Biochemist: The target is an FHA domain-containing protein from Anaerovibrio; the sequence used here may be just one domain of it.
Target sequence: MAKDAKPVVEDIYAESQITPDEAVLTVLEAADEAMVGRRFAFGQSISIGRGADNDIVIQDGYVSHHHAVVELMNNLYVIQDLGSVNRTYVNGQEINGRQYLQSGDIINIGTVSFQFGR
Starting nanobody sequence: QVQLQESGGGLVQAGGSLRLSCAGSGRTFSKRVMAWFRQAPGKEREFVSSIFPDGSVTVYRDSVKGRFTIARDNAANAVYLQMNSLKPEDTAVYYCAAYSGGGGFSYWGQGTQVTVSS

Computed backbone of the complex, before any changes:
């Protein structure tokens, strides 16, 4: 399958990947090995929880039905805990409601660890 | 469990290149997400890049995309950071780190100084 690659190689990823409305959560660790390495790309928001109505569904007893959401707010991504039982952690620290994310931040929800990238 | 030692830092002119190496030890080196972080004087440590155990997934902070390349050689228990088109803003102590779960990266090397002159 052919790809439409542009000739300016060193700028292609920088310019084609510079979309202020696109981010990725990458699973670094999970009890379900099938999740490890998965990438969840999103623009405005992505929801995380045990319920089937979430964008990322984690079948993990430590994860609340509607656990957390990551949203684009004023060109910055914010993670928000939605009143979860076992809480949401960023870089090892429990968040209190909301927190801005930077590329490389590690998000822990239940037994799953995500790395945020934009 | 994991011991890490960086090398390859030095003084280089803007626009130049350096290749950092991280020598690792321990039984679990080849099974861990590995990362590079950096810290300039008076600033907080910041994420640079990470790589999955099998090399299949890489993450970069936006400011280094297209200029830096992370790689690993599990047979040699080593991680590398190829840094091209260096800028004075890249001046920092660079640290190799290993993912430990439970909130992020817990194993760190001593660091190697990179100084980019204009």
């Amino acid at each position: 399958m052919a790809k439409d690659a542009k000739p300016v190689v060193e700028d292609i990823y920088a310019e084609s990947q510079i979309t202020p409305d696109e981010a990725v959560l990458t699973v670094l660790e999970a009890a379900d090995e099938a999740m490890v390495g998965r990438r969840f790309a999103f623009g405005q928001s992505i929801s995380i929880g045990r319920g089937a109505d979430n964008d990322i569904v984690i079948q993990d007893g430590y994860v609340s039905h509607h656990h957390a959401v990551v949203e684009l707010m004023n060109n910055l991504y914010v993670i928000q805990d939605l009143g979860s039982v076992n809480r949401t952690y960023v870089n090892g620290q429990e968040i209190n409601g909301r927190q801005y994310l930077q590329s490389g931040d590690i998000i822990n929800i239940g037994t799953v660890s995500f790395q945020f990238g934009r | 469990q994991v011991q890490l030692q960086e090398s390859g830092g030095g003084l280089v002119q803007a626009g130049g290149s350096l290749r950092l190496s991280c020598a690792g030890s321990g039984r679990t080196f080849s099974k861990r997400v590995m990362a590079w972080f950096r810290q300039a004087p008076g600033k907080e440590r910041e994420f640079v890049s990470s790589i999955f155990p099998d090399g299949s997934v890489t993450v970069y902070r936006d400011s280094v995309k297209g200029r830096f390349t992370i790689a690993r050689d599990n047979a040699a228990n080593a991680v590398y950071l190829q840094m091209n088109s260096l800028k004075p803003e890249d001046t920092a102590v660079y640290y190799c780190a290993a993912y430990s779960g439970g909130g992020g990266f817990s194993y760190w090397g001593q660091g190697t100084q990179v100084t980019v002159s204009s």
The structures and binding outcomes discussed here are all computed from predicted interfaces, and none has been measured. Residues are numbered sequentially along each chain. The first variant has one substitution in the binder's CDR2, F52->W. Could it cost the binder some of its grip on the target?

Structural biologist: Yes, the predicted grip loosens, so the starting design remains the running best. The binder's F52 packs against T26, L28 and G37 on the target's strands. W52 keeps all three and adds the target's V27 and V36, so the contact list doesn't explain the loss. One inference is that the larger ring system fits this patch less well, despite touching more of it.

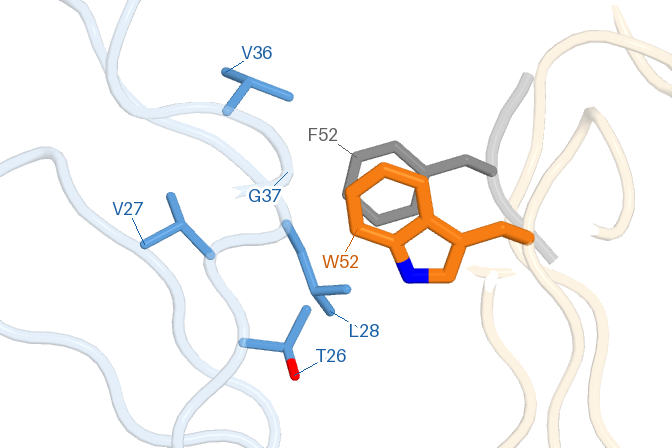
Close-up of F52->W, with the old side chain in gray, the new one in orange, and target residues T26, V27, L28, V36 and G37 in blue. Throughout, dashed lines are the polar contacts of just the one model drawn; the text follows the consensus of the predictions, so the two can differ.

Biochemist: Also in CDR2, the next variant carries S50->N. Could that give the binder a tighter hold on the target?

Structural biologist: No, a much looser hold is predicted, and S50 stays. In the running best, the binder's S50 hydrogen-bonds to the target's Q115, on a strand. With N50, the model can't settle on a reliable arrangement. Asparagine is also polar, so polarity alone doesn't seem to be enough here; its greater size may be the problem.

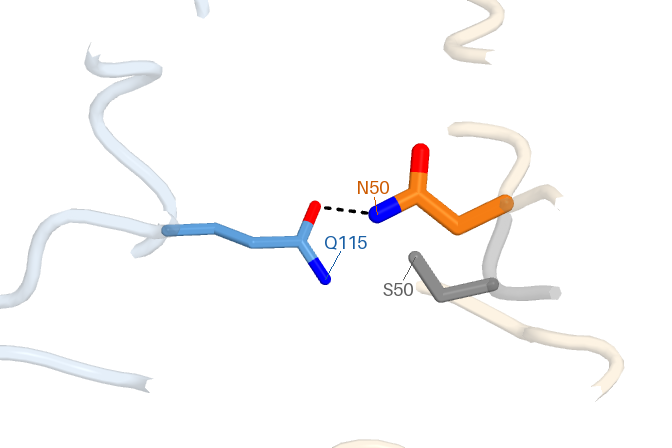
Close-up of S50->N, with target residue Q115.

Biochemist: Back to position 52, this time with F52->Y. Does it undermine what the running best already does well against the target?

Structural biologist: Yes, it undermines it badly, according to the prediction, and F52 is retained. Phenylalanine packs on the target's T26, L28 and G37, whereas the placement of Y52 is uncertain. Tyrosine is nearly the same shape but adds a polar hydroxyl, which probably suits this largely nonpolar contact less well.

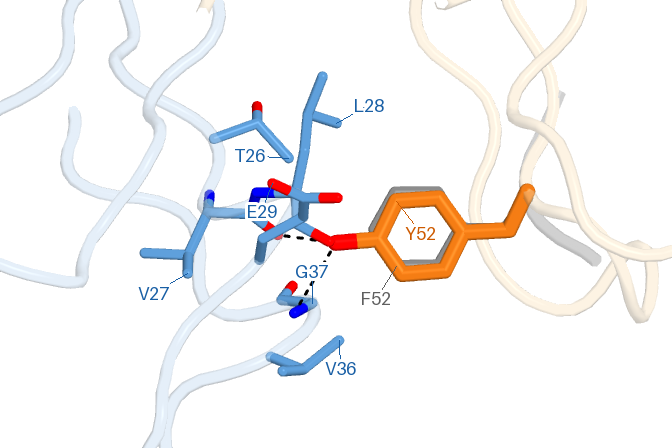
Close-up of F52->Y, with target residues T26, V27, L28, E29, V36 and G37.

Biochemist: Now CDR3, with G104->F. How is the thermodynamic favourability of binding affected?

Structural biologist: It is predicted to go up, so F104 is carried forward in a new running best. The binder's G104 makes only slight contact with the target's I106. F104 packs on G92, in a target loop. Glycine has no side chain to offer, so the likely benefit is the added aromatic surface.

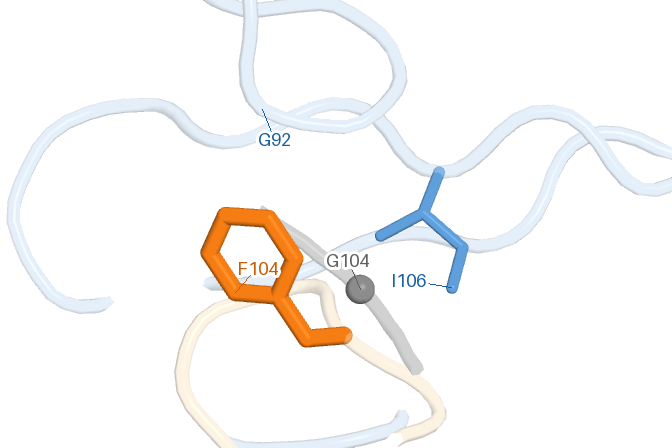
Close-up of G104->F, with target residues G92 and I106.

Biochemist: With F104 in place, the neighbouring substitution is F105->I. Does it improve binding, or is it a liability?

Structural biologist: It's a predicted liability, and F105 stays. The binder's F105 packs on the target's I106, but I105 makes no lasting contact with the target. Nearby, the binder's Y99 stops packing on L28 and trades its hydrogen bond to E29 for one to Q115, while the backbone of G102 gains a hydrogen bond to N108. Those gains don't appear to compensate. Isoleucine is nonpolar too, but smaller and without a ring, so it may not reach as well.

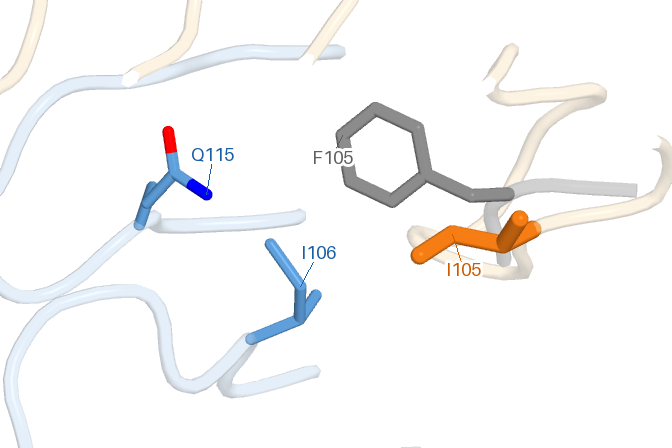
Close-up of F105->I, with target residues I106 and Q115.

Biochemist: F52->W comes round again, now alongside F104. Is binding to the target preserved, improved, or reduced?

Structural biologist: Reduced, by prediction, so F52 remains. The binder's W52 again holds T26, L28 and G37 and adds V27, but this time the framework residue F47 loses its packing on the target's Q115. The result agrees with the earlier one: at this position, more contact from a bulkier ring doesn't translate into better predicted binding.

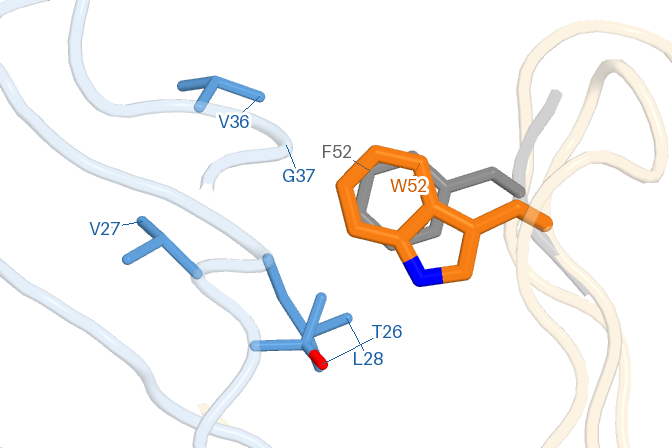
Close-up of F52->W, with target residues T26, V27, L28, V36 and G37.

Biochemist: Near the end of CDR2 there is V59->L. Could that cost the binder some of its grip on the target?

Structural biologist: No, the predicted grip stays about as before, and the running best keeps V59. Valine packs on the target's Q115; leucine does the same and also reaches G117. Both side chains are nonpolar and similar in size, which fits with so little changing.

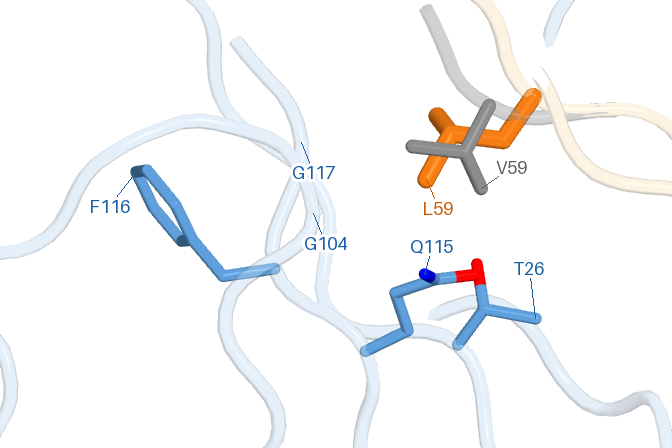
Close-up of V59->L, with target residues T26, G104, Q115, F116 and G117.

Biochemist: Next to F104 in CDR3, the variant has G103->T. Could it give the binder a tighter hold on the target?

Structural biologist: Yes, a far tighter hold is predicted, and T103 joins F104 in the running best. The binder's G103 only grazes the target's I106, N108 and S113. T103 packs on G92 and N108. Elsewhere, the binder's V57 now packs on T26 and R39, and the backbone of G102 hydrogen-bonds to N108. There are losses too: F47 leaves Q115, D62 leaves R118, and F104 leaves G92. The likeliest reading is that a small side chain fills space that glycine leaves empty.

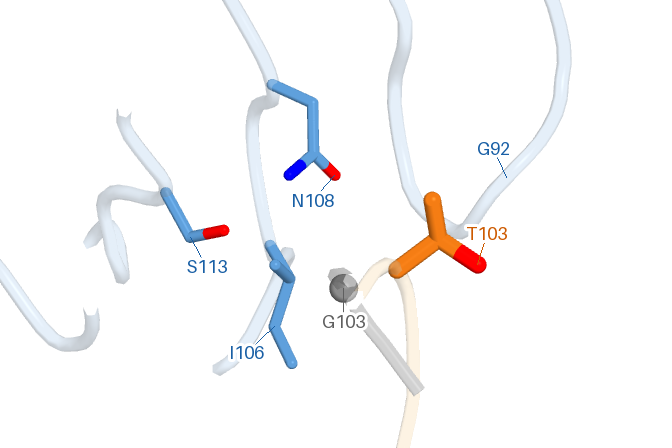
Close-up of G103->T, with target residues G92, I106, N108 and S113.

Biochemist: Two substitutions arrive together in CDR2, P53->W and V57->Y. Do they undermine what the running best already does well against the target?

Structural biologist: No, they are predicted to build on it, and both are carried forward. The binder's P53 has no stable contact with the target, while W53 packs on V36 and G37. V57 packs on T26 and R39, and Y57 keeps both while adding V24. Larger aromatic surfaces plausibly help, but the pair was only tried together, so neither can be given the credit.

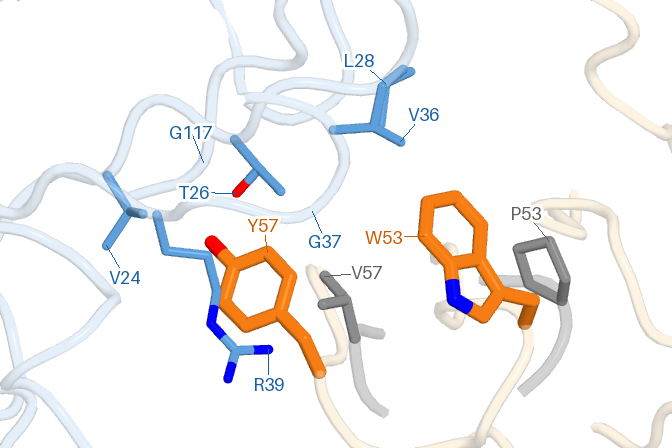
Close-up of P53->W and V57->Y, with target residues V24, T26, L28, V36, G37, R39 and G117.

Biochemist: The next pair spans two loops: S56->H in CDR2 and F104->P in CDR3. How is the thermodynamic favourability of binding affected?

Structural biologist: It is predicted to go down sharply, so S56 and F104 both stay. The binder's S56 hydrogen-bonds to the target's R39; H56 merely brushes E15 and R39. F104 now packs on N91, and P104 does so too, adding I106. Yet the backbone of G102 loses its hydrogen bonds to N108 and S113, and T103 no longer packs on G92. Losing those polar contacts may matter, though the two substitutions can't be separated.

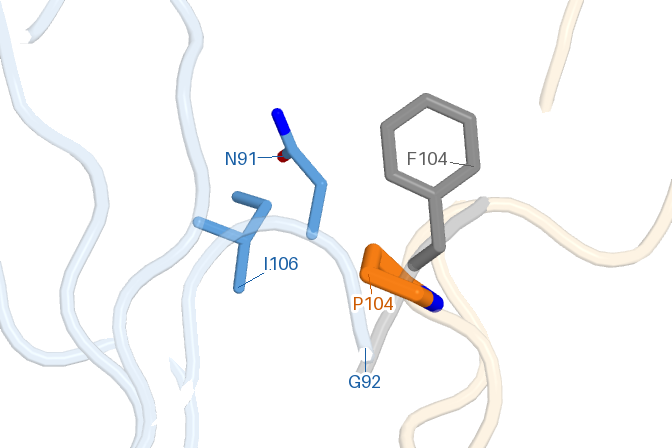
Close-up of F104->P, with target residues N91, G92 and I106.

Biochemist: Another pair: F52->Y in CDR2 with F104->N in CDR3. Do they improve binding, or are they a liability?

Structural biologist: They're a severe liability in the prediction, and both phenylalanines are kept. The binder's Y52 still packs on T26 and G37 and hydrogen-bonds to the backbone of the target's V27, but it loses L28. N104 has no lasting contact, where F104 packed on N91. T103 picks up N91, I106 and a hydrogen bond to the backbone of G92, but gives up N108, and G102's backbone hydrogen bond to N108 goes as well. Swapping nonpolar rings for more polar groups may be costly here, but the shares are unknown.

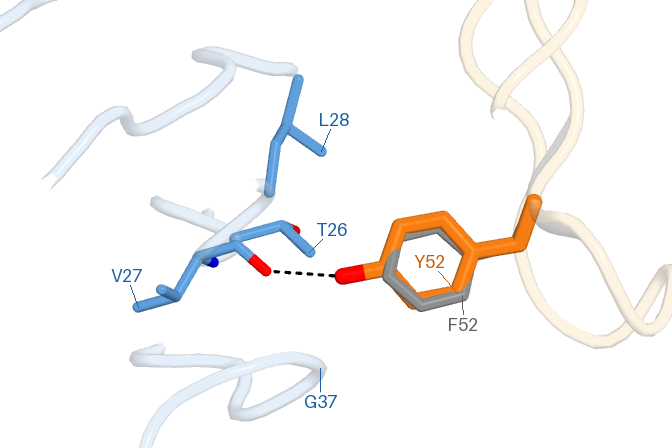
Close-up of F52->Y, with target residues T26, V27, L28 and G37.

Biochemist: In CDR3 again, the single substitution is Y99->R. Is binding to the target preserved, improved, or reduced?

Structural biologist: Heavily reduced, by prediction, so Y99 stays. The binder's Y99 does two jobs: it packs on the target's L28 and hydrogen-bonds to S113. The model gives no dependable position for R99. Arginine is charged and has no aromatic ring, so it is probably a poor partner for L28.

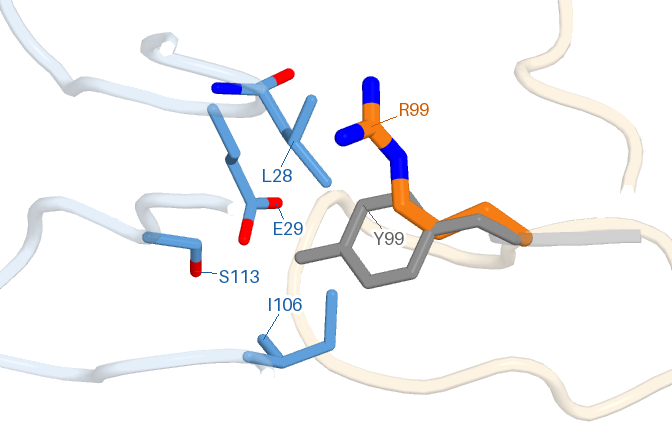
Close-up of Y99->R, with the variant laid onto the earlier design's pose and target residues L28, E29, I106 and S113.

Biochemist: Position 99 returns as Y99->G, paired with S50->A. Could the two cost the binder some of its grip on the target?

Structural biologist: Yes, the predicted grip loosens greatly, and neither is adopted. In the running best, the binder's S50 hydrogen-bonds to Q115, and Y99 contacts L28 and S113. Neither replacement can be placed with confidence. Alanine's side chain can't hydrogen-bond and glycine has none, so both anchors are probably lost, in proportions this variant can't reveal.

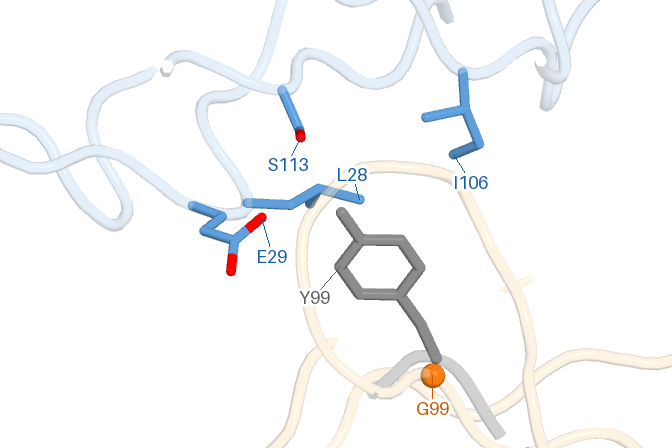
Close-up of Y99->G, with the variant laid onto the earlier design's pose and target residues L28, E29, I106 and S113.

Biochemist: Two of the carried-forward positions change next, Y57->F and T103->D. Could that give the binder a tighter hold on the target?

Structural biologist: No, a much looser hold is predicted, so Y57 and T103 remain. The binder's F57 keeps V24, T26 and R39 and even adds I18, so its contacts show no loss. D103 keeps G92 but drops N108. The negative charge on aspartate may be unwelcome there, but the pairing leaves the cause open.

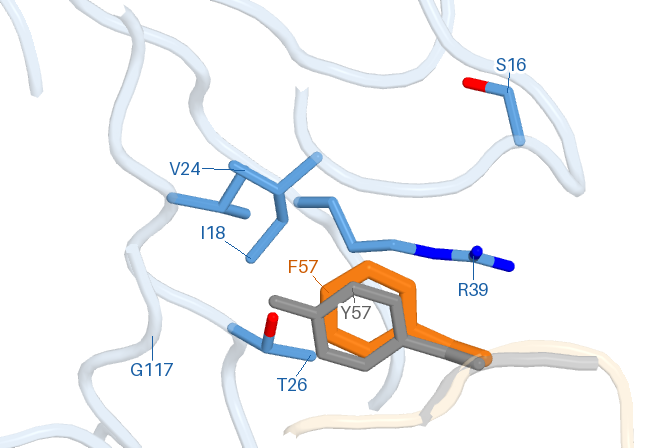
Close-up of Y57->F, with target residues S16, I18, V24, T26, R39 and G117.

Biochemist: S50->T is a modest change in CDR2. Does it undermine what the running best already does well against the target?

Structural biologist: Yes, and severely, the prediction says; S50 stays. The binder's T50 keeps the hydrogen bond to the target's Q115 and packs on it as well, while V59 loses its packing on S103. That is a small change in contacts for a large drop. Threonine is slightly bulkier than serine, so crowding is a possible cause, though the contacts don't prove it.

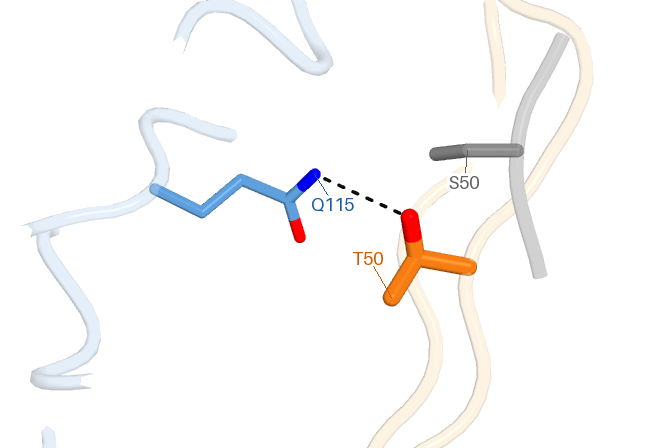
Close-up of S50->T, with target residue Q115.

Biochemist: The same position then takes a charge, with S50->D. How is the thermodynamic favourability of binding affected?

Structural biologist: It is predicted to fall steeply, and serine is kept. The binder's S50 hydrogen-bonds to the target's Q115, but D50 has no arrangement the model can trust. Aspartate is both larger and negatively charged, and either property could make it unsuitable beside an uncharged glutamine.

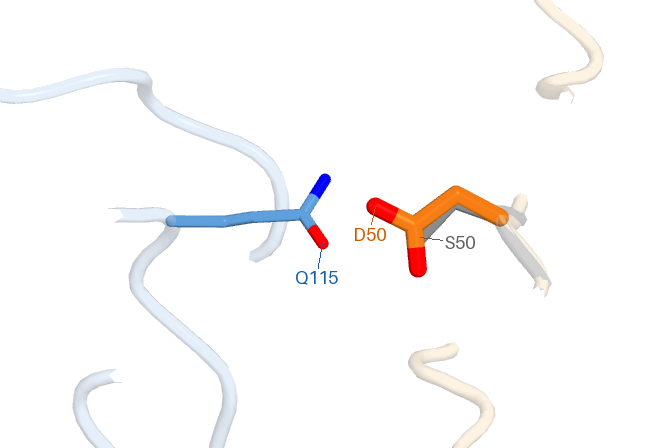
Close-up of S50->D, with the variant laid onto the earlier design's pose and target residue Q115.

Biochemist: Two CDR3 substitutions come together, Y99->Q and T103->S. Do they improve binding, or are they a liability?

Structural biologist: They're a major liability in the prediction, so Y99 and T103 are retained. The binder's Y99 packs on L28 and hydrogen-bonds to S113, and T103 packs on G92 and N108. Neither new side chain is placed reliably. Glutamine is polar but lacks the aromatic ring, and serine is smaller than threonine; both may weaken packing, but their effects aren't separated.

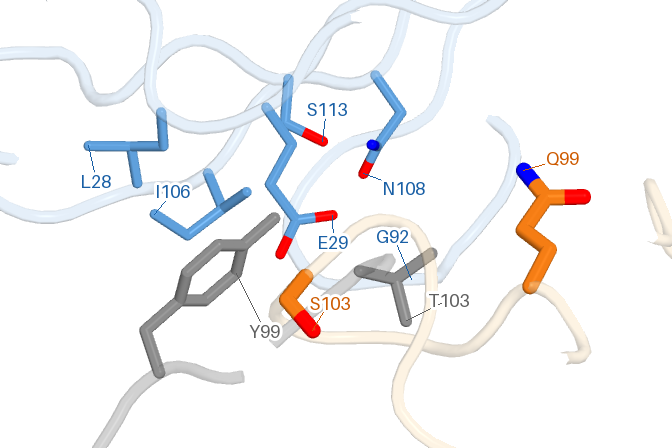
Close-up of Y99->Q and T103->S, with target residues L28, E29, G92, I106, N108 and S113.

Biochemist: The next pair puts a glutamate in each loop: S56->E in CDR2 and F105->E in CDR3. Is binding to the target preserved, improved, or reduced?

Structural biologist: Strongly reduced, by prediction, and the running best stands. The binder's S56 hydrogen-bonds to the target's R39, yet E56 has no stable contact, despite carrying the charge opposite to arginine's. E105 loses F105's packing on I106, as expected of a charged group facing a nonpolar one. F104 moves onto I106, but T103 loses G92 and N108, and G102's backbone loses S113. Again, the pair can't be divided.

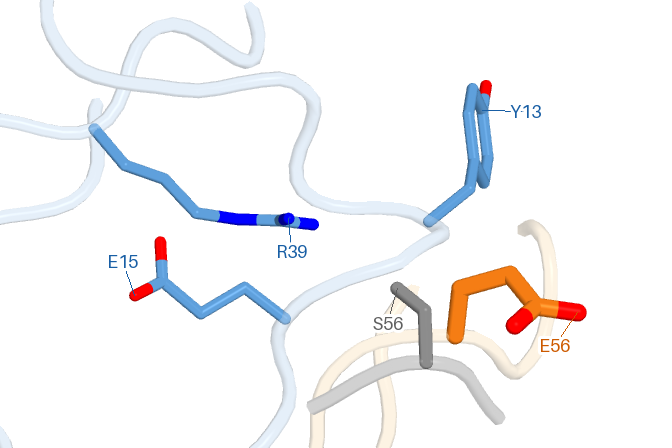
Close-up of S56->E, with target residues Y13, E15 and R39.

Biochemist: That was the last variant. Which design finishes as the overall best?

Structural biologist: The one carrying P53->W, V57->Y, G103->T and G104->F, which is predicted to bind far better than the starting design.
Final nanobody sequence: QVQLQESGGGLVQAGGSLRLSCAGSGRTFSKRVMAWFRQAPGKEREFVSSIFWDGSYTVYRDSVKGRFTIARDNAANAVYLQMNSLKPEDTAVYYCAAYSGGTFFSYWGQGTQVTVSS

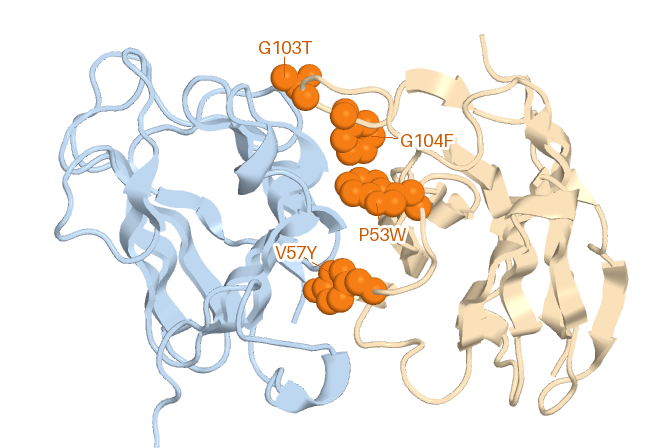
The whole final complex, with the target in pale blue, the binder in pale orange, and the side chains that differ from the start as orange spheres.

Biochemist: So what does this target want from a binder?

Structural biologist: The predictions favor a nonpolar aromatic at the binder's 52, facing the target's T26, L28 and G37. Phenylalanine outperforms tryptophan, and tyrosine does poorly both alone and in a pair. At 50, they favor serine, small and able to hydrogen-bond to Q115. Asparagine, threonine and aspartate all fail there in the predictions, and alanine fails as part of a pair.

In CDR3, keep tyrosine at 99 for L28 and S113: arginine is predicted to be very costly, and glycine and glutamine appear only in losing pairs. Keep phenylalanine at 105 against I106, since isoleucine is worse and glutamate loses in a pair. Threonine at 103 and phenylalanine at 104 each beat glycine on their own. The alternatives there, aspartate and serine at 103, proline and asparagine at 104, were tried only in pairs, so the case against them is weaker.

Biochemist: And the rest of CDR2?

Structural biologist: Tryptophan at 53 and tyrosine at 57 are favored as a pair, reaching V24, T26, V36, G37 and R39. Serine at 56 hydrogen-bonds to R39, and both replacements lose, though always in company. Position 59 tolerates valine or leucine. F47 and K65 also touch the target, but were never varied. Overall, the predictions advise against putting charge or extra bulk at 50, giving up the aromatic rings at 99 and 105, or judging a substitution by its number of contacts alone.